Scientist: How does a nanobody grip a helical surface where acidic side chains and arginines are mixed with a few nonpolar ones? The target is large ribosomal subunit protein uL29 from Chloroflexota.

Target sequence: MKAHDVWEMTPEEIQNRLDDAHAEFFNLRFQFSTGQMRNSARLGQMRREIARLNTILRAKQLQQTQRQGTE

Starting nanobody: QVKLEESGGGSVQTGGSLRLTCAASGRTFDDYAMGWFRQAPGKEREFVSGIRYFSDSTGYADSVKGRFTISRDNAKNTVDLQMNSLKPEDTAIYYCAAALYFGALKRPSGVKYWGQGTQVTVSS

The predicted pose of the binder on its target:
Amino acid sequence: MKAHDVWEMTPEEIQNRLDDAHAEFFNLRFQFSTGQMRNSARLGQMRREIARLNTILRAKQLQQTQRQGTE
Amino acid sequence: QVKLEESGGGSVQTGGSLRLTCAASGRTFDDYAMGWFRQAPGKEREFVSGIRYFSDSTGYADSVKGRFTISRDNAKNTVDLQMNSLKPEDTAIYYCAAALYFGALKRPSGVKYWGQGTQVTVSS
Repeated sequence: MKAHDVWEMTPEEIQNRLDDAHAEFFNLRFQFSTGQMRNSARLGQMRREIARLNTILRAKQLQQTQRQGTE
Repeated sequence: QVKLEESGGGSVQTGGSLRLTCAASGRTFDDYAMGWFRQAPGKEREFVSGIRYFSDSTGYADSVKGRFTISRDNAKNTVDLQMNSLKPEDTAIYYCAAALYFGALKRPSGVKYWGQGTQVTVSS
């Protein structure tokens, strides 16, 4: 998913998509390590997706904390 | 916005087969988890099958495992449901569904985009 599209998601939606991606990444790593999966390109693609989701989620959470922290 | 259109519904005898197709238009199709739900008369919409957006791994309701196969073609922006060994209890309106993550497909409320539905009728 492109960064522009992730920015349109809510923090909750991003977190849920991230949780799914982590579970799937774990399963793909297991399949790769046991020889059940031959194409490691999917691991790289998913790693990049997870990194993108984390980066944008952290940025959105920081914006929320800065707004709420103004007392 | 994503628009979903189902096709391939119809009437078939018990033991028969049908292939449903969901054509998607709009935003990048391969960014969504895709699935099928169905609604029998007097019942709530229920999950039938789903396919993940990234690995293409699949999930099935227990009632359809071994009989139904979901697949996606990102080049054509389609999701197919091959339904074999059909039973009268499979009679329902079948809906194509798109969601931001696979876990959202477990309930109708997690679906972001719905198709219009296609009728499947299985006679004894």

Colleague: Numbering is sequential along each chain, and substitutions are always in the binder. Structures and outcomes alike are predictions, with no measured affinities behind them. Each mutant is compared with the parent sequence, the best design so far.

Scientist: Take Y53L, F54Y and Y101L. In CDR2, Y53 hydrogen-bonds to target R17, and F54 packs against target Q45, M46 and E49. In CDR3, Y101 lies along target N16, R17 and D20. Verdict?

Colleague: Strongly detrimental in the prediction, with no reliable pose. Losing both original tyrosine rings may remove too much contact surface.

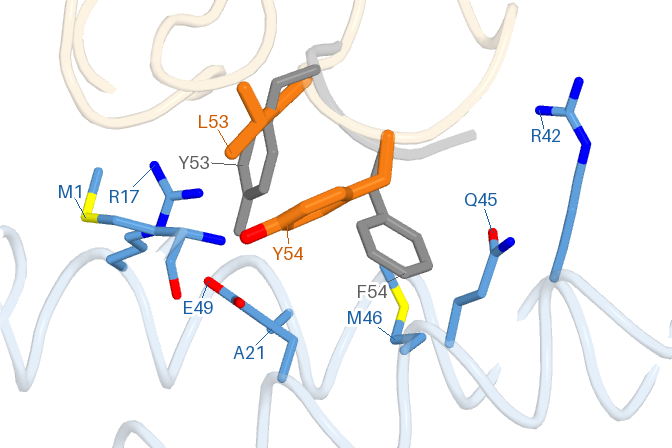
F54Y and Y53L, overlaid on the parent's pose near target R17, M46 and E49, with old side chains gray, new ones orange and target residues blue. Throughout, dashed lines are the polar contacts of just the one model drawn; the description keeps to bonds found in a majority of the models.

Scientist: What's the outcome of F54G with Y101L? F54 also makes a backbone hydrogen bond to target R42, and Y101 hydrogen-bonds to target N16.

Colleague: A predicted reduction, and the pose is uncertain. Glycine has no side chain to pack, and leucine lacks tyrosine's hydroxyl; either could matter.

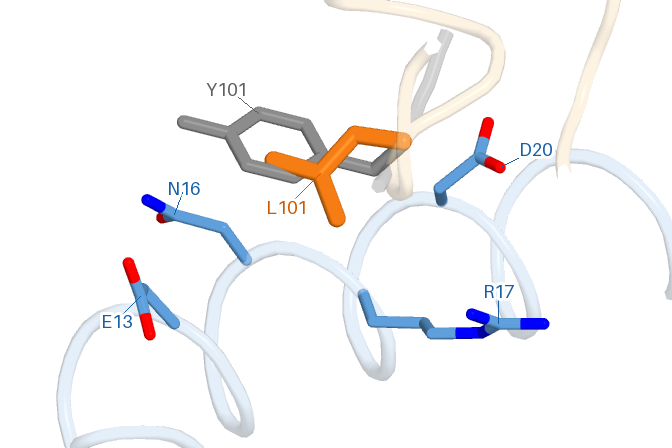
Y101L beside target N16, R17 and D20.

Scientist: Y53 rests on target R17, while S55 and S57 hydrogen-bond to target E24. What consequence do Y53T, S55V and S57T have?

Colleague: Predicted binding weakens, with no dependable pose. Threonine may be too short to replace the ring, and valine has no hydroxyl to offer.

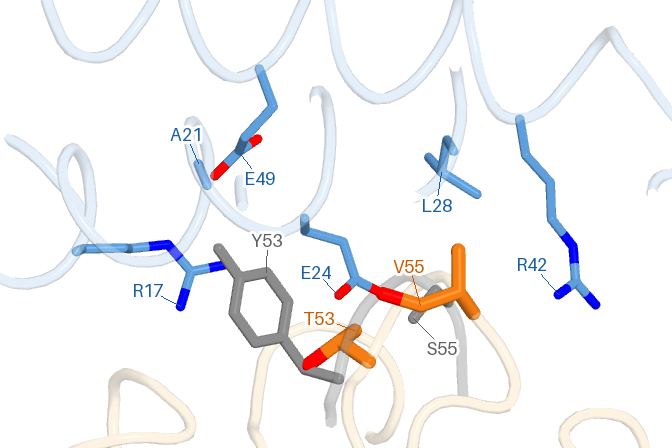
S55V and Y53T near target R17, E24 and L28.

Scientist: Should I prioritize F54Y, D56S and L100E? F54 covers target M46, D56 forms a salt bridge with target R42, and L100 packs against target E13.

Colleague: No, predicted binding falls sharply and no convincing pose emerges. Placing glutamate beside target E13 may cause repulsion, though the substitutions can't be separated.

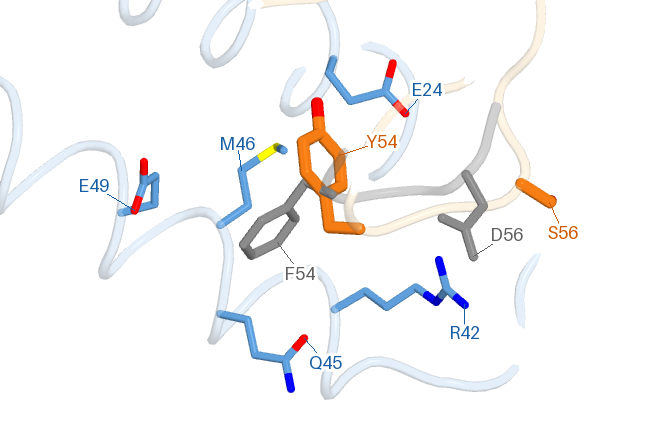
F54Y and D56S, overlaid on the parent's pose near target R42, M46 and E49.

Scientist: R27 in CDR1 pairs with target D5, as D56 does with target R42. Does the R27H, D56Q mutant lose or gain affinity?

Colleague: It loses predicted affinity, and its placement is unclear. Glutamine is neutral and histidine mostly so, which probably removes both salt bridges.

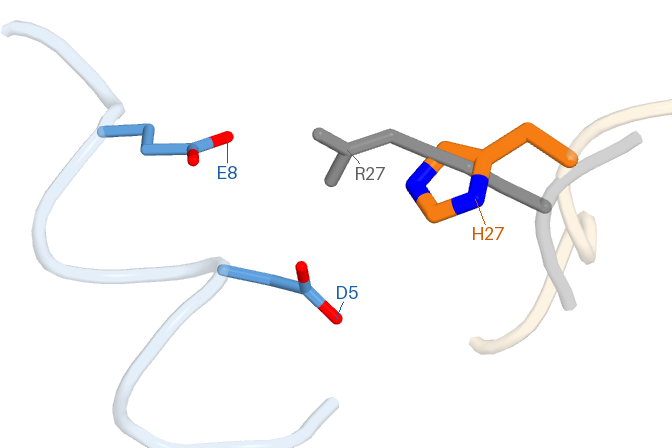
R27H, overlaid on the parent's pose near target D5 and E8.

Scientist: R52 forms a salt bridge with target E24, and Y101 covers target N16 and R17. Verdict on R52G with Y101V?

Colleague: Detrimental, as modelled, without a trustworthy pose. Shortening both side chains plausibly costs charge pairing and packing together.

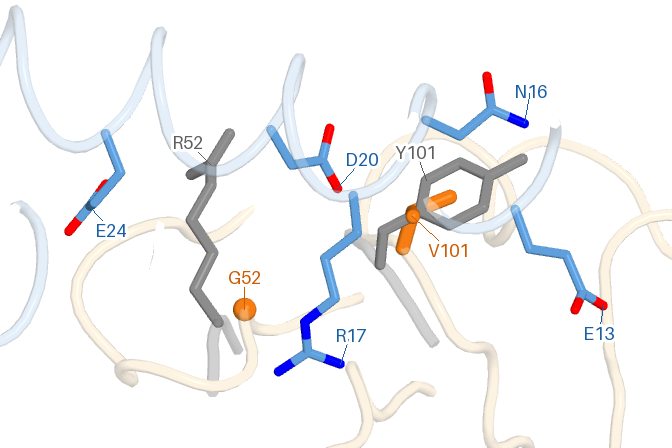
Y101V and R52G near target N16, R17 and E24.

Scientist: F102 hydrogen-bonds to target D20 through its backbone, and G103 only grazes that residue. What's the outcome of F102W with G103L?

Colleague: A predicted improvement, so this becomes the parent sequence. W102 keeps the backbone bond, and L103 has no persistent target contact. F54 leaves target Q45 and gains A21 and E24, while Y101 reaches target E13. The benefit may be indirect, through the shape of CDR3.

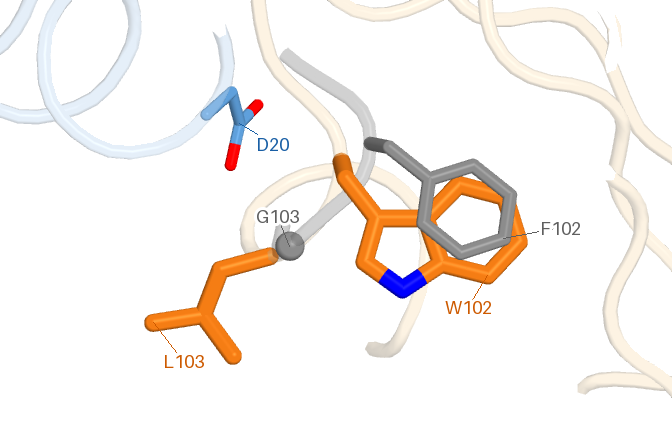
F102W and G103L beside target D20.

Scientist: D31 touches target M1 and R17 and sits near the like-charged D5. S55 bonds to target E24, and D56 pairs with target R42. What do D31E, S55L and D56E do?

Colleague: Computed binding becomes weaker. E31 keeps the same contacts, but L55 trades its hydrogen bond for packing on target E24, N27 and L28, and E56 hardly reaches R42. The added packing apparently doesn't repay the lost polar contacts.

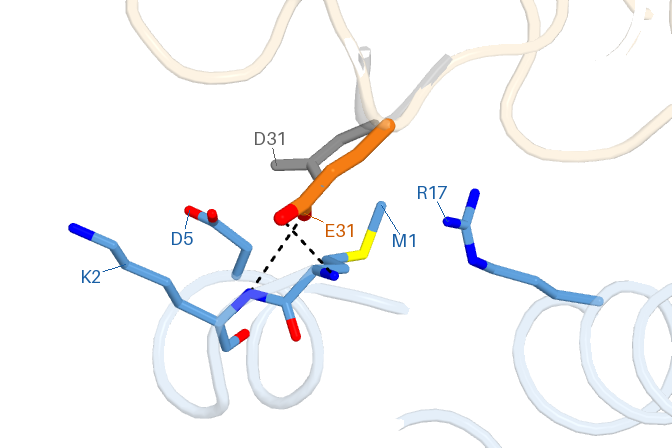
D31E near target M1, D5 and R17.

Scientist: Should I prioritize S55R with Y101E? S55 bonds to target E24, and Y101 packs along target E13, N16 and R17.

Colleague: No, expected binding falls steeply, with no reliable pose. Glutamate would bring negative charge near target E13 and D20, and arginine may crowd the serine's place.

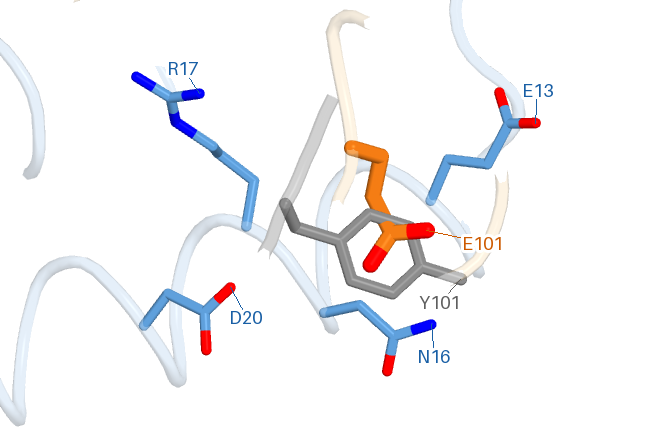
Y101E among target E13, N16, R17 and D20.

Scientist: R52 pairs with target E24, Y53 bonds to target R17, and F54 spans target D20, A21, E24, M46 and E49. Do R52K, Y53F and F54V lose or gain affinity?

Colleague: Neither, in the prediction, so the parent stays. K52 keeps the salt bridge. V54 touches only target M46, but F53 spreads over target R17, D20, A21 and E49. One ring seems to cover for the other.

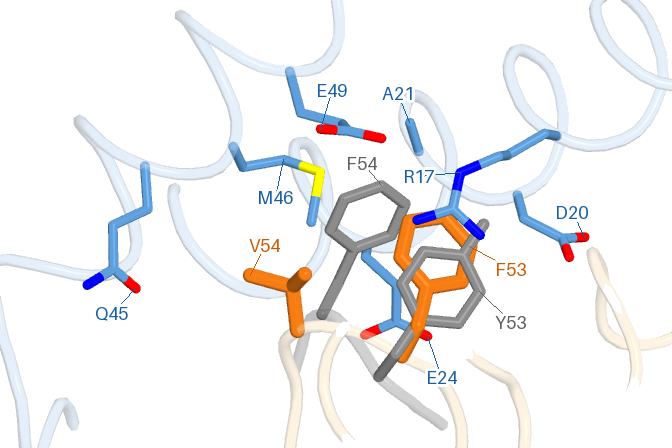
F54V and Y53F near target R17, A21, M46 and E49.

Scientist: Verdict on F54N with D56Y, replacing that broadly packed ring and the salt bridge to target R42?

Colleague: Detrimental, computationally. N54 touches only target M46, and Y56 packs against R42 without charge pairing. This time no neighboring ring takes over the vacated surface, which may explain the loss.

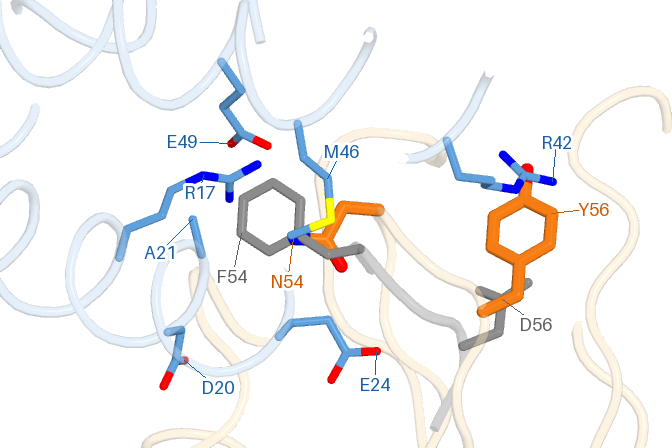
F54N and D56Y near target A21, R42, M46 and E49.

Scientist: Y53 and Y101 both lean on target R17. What's the outcome of Y53G with Y101L?

Colleague: A large predicted reduction, leaving the pose unresolved. Aromatic rings pack well against arginine, and this mutant probably strips R17 of that cover.

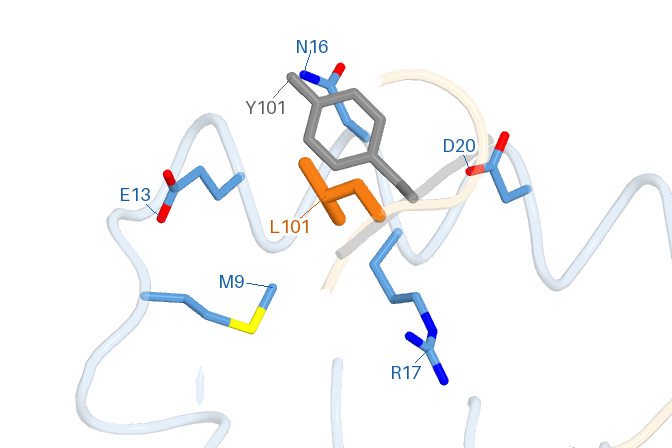
Y101L near target E13, N16 and R17.

Scientist: R27 pairs with target D5, D31 touches target M1, and Y53 bonds to target R17. What consequence do R27Y, D31F and Y53E have?

Colleague: Modelled binding weakens, with no settled pose. The D5 salt bridge can't form, and E53 may sit uncomfortably near target D20.

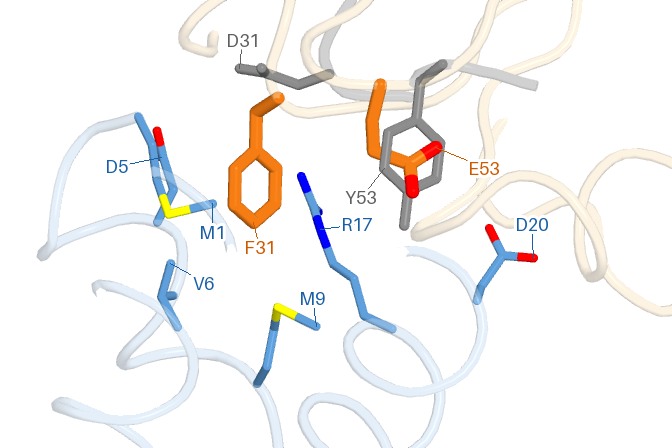
D31F and Y53E near target M1, D5, R17 and D20.

Scientist: Should I prioritize R27K with D56R, changing the salt-bridge partners of target D5 and R42?

Colleague: No particular reason; predicted binding is about unchanged, and the parent stays. K27 still pairs with D5. R56 packs against R42 despite their like charges, so that salt bridge looks dispensable, though small contact shifts elsewhere might compensate.

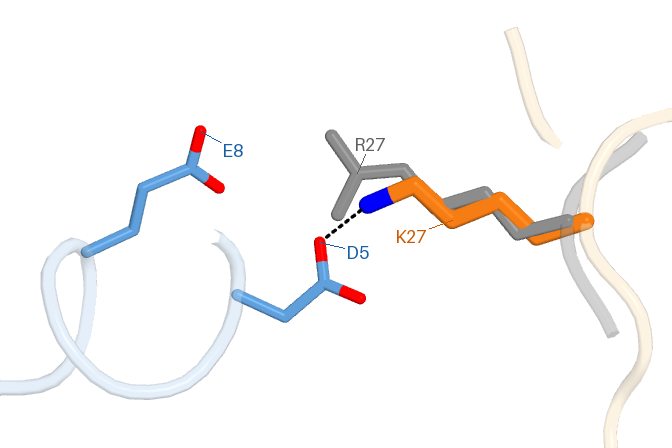
R27K near target D5 and E8.

Scientist: D31 touches target M1, while Y53 and Y101 flank target R17. Do D31L, Y53H and Y101R lose or gain affinity?

Colleague: They lose much predicted affinity, and no credible pose remains. Again both tyrosines are gone, and a positive charge at 101 doesn't appear to substitute for the ring.

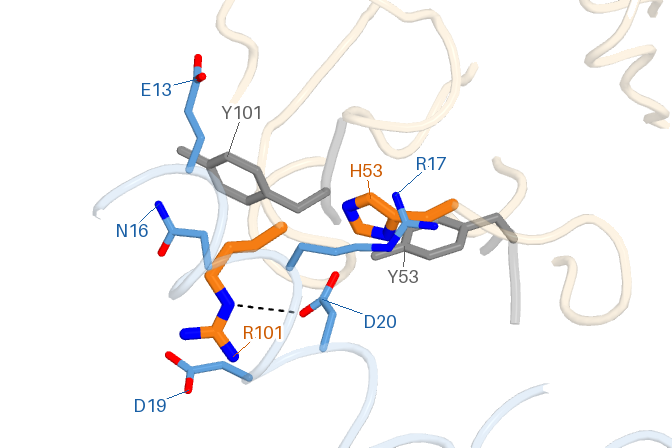
Y101R and Y53H near target E13, R17 and D20.

Scientist: S57 now only brushes target E24, W102's backbone bonds to target D20, and K112 has no lasting contact. Verdict on S57I, W102F and K112A?

Colleague: Detrimental, by prediction. F102 keeps the backbone bond, I57 grazes target N27, and A112 stays clear. R52 switches from target E24 to D20, and F54 loses target A21 and E49 while gaining packing on R42. This fits a benefit from tryptophan without isolating it.

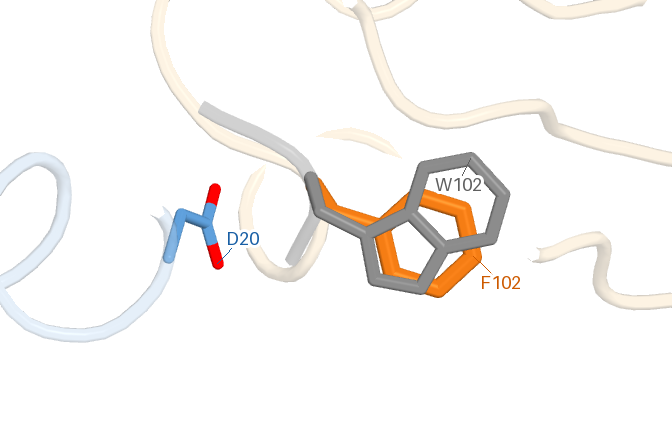
W102F beside target D20.

Scientist: D30 and G110 make no stable target contact, while F54 lies across target A21, M46 and E49. What's the outcome of D30S, F54Y and G110A?

Colleague: A predicted improvement, giving a new parent sequence. Y54 keeps the packing and adds hydrogen bonds to target R17 and E49; S30 and A110 remain out of contact. Y53 gains a bond to target D20, although the R52 salt bridge and the bonds from D31 to target M1 and Y101 to target N16 disappear. The new hydroxyl is the likeliest contributor. The earlier F54Y mutants may have suffered from their other substitutions or their different parent.

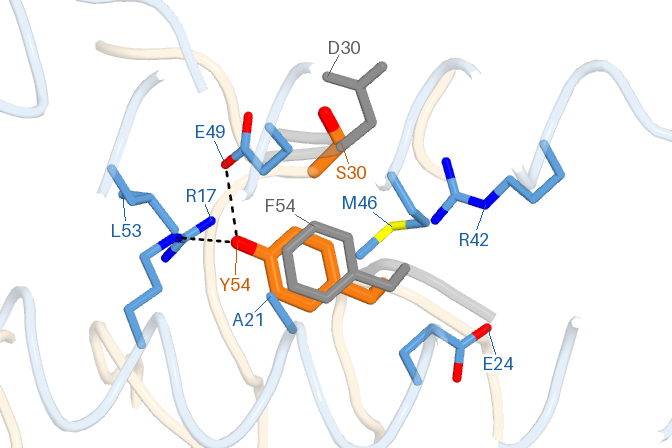
F54Y and D30S with target R17, A21, M46 and E49.

Scientist: T28 has no consistent target contact, and S55 hydrogen-bonds to target E24. What consequence do T28S and S55H have?

Colleague: Predicted binding becomes stronger, and both are kept. S28 hydrogen-bonds to target D5, H55 both bonds to and packs against E24, and K112 gains a salt bridge with target E13. Histidine may suit this spot by adding surface while remaining a hydrogen-bond donor, but the credit could be shared.

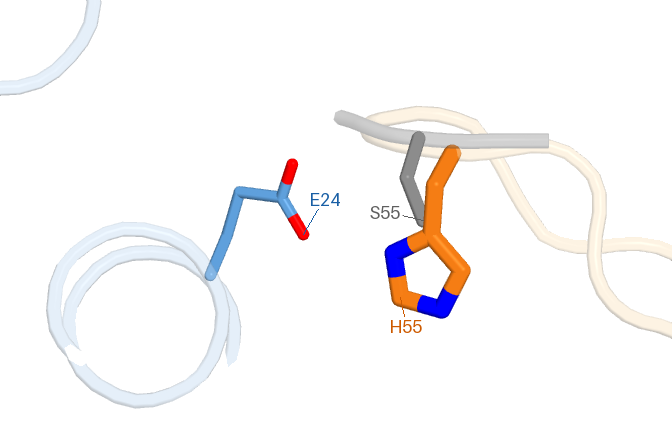
S55H beside target E24.

Scientist: Which design comes out best overall?

Colleague: That one, carrying T28S, D30S, F54Y, S55H, F102W, G103L and G110A. Its interface is modelled confidently, and its predicted binding is far better than the start's.

Final sequence: QVKLEESGGGSVQTGGSLRLTCAASGRSFSDYAMGWFRQAPGKEREFVSGIRYYHDSTGYADSVKGRFTISRDNAKNTVDLQMNSLKPEDTAIYYCAAALYWLALKRPSAVKYWGQGTQVTVSS

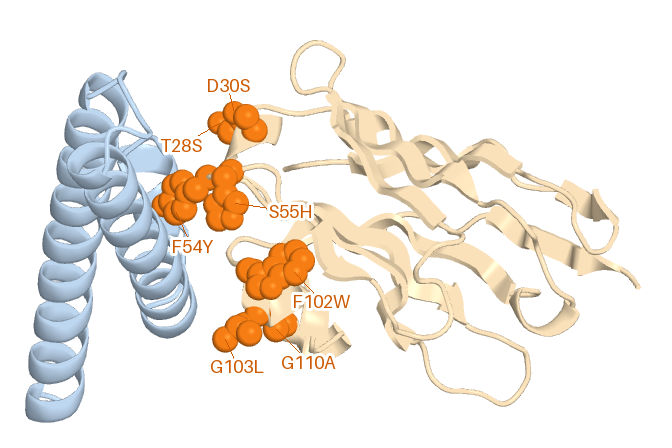
The whole final complex, with the target pale blue, the binder pale orange and side chains differing from the start as orange spheres.

Scientist: So what does this target want from a binder?

Colleague: The predictions favor an aromatic core: rings at binder positions 53 and 101 against target R17, and tyrosine at 54, covering target A21 and M46 while bonding to R17 and E49. They favor W102 together with L103, with the backbone of 102 bonded to target D20, and retain L100 against target M9 and E13.

Around that core, they favor partners for the target's acids: a positive residue at 27 and serine at 28 for D5, histidine at 55 for E24, and lysine at 112 for E13. The charge at 56 seems less important.

They disfavor replacing Y101, shrinking the ring at 53, putting purely nonpolar side chains at 55, and adding acids near target E13 or D20. Because every mutant combines substitutions, these single-position preferences remain inferences.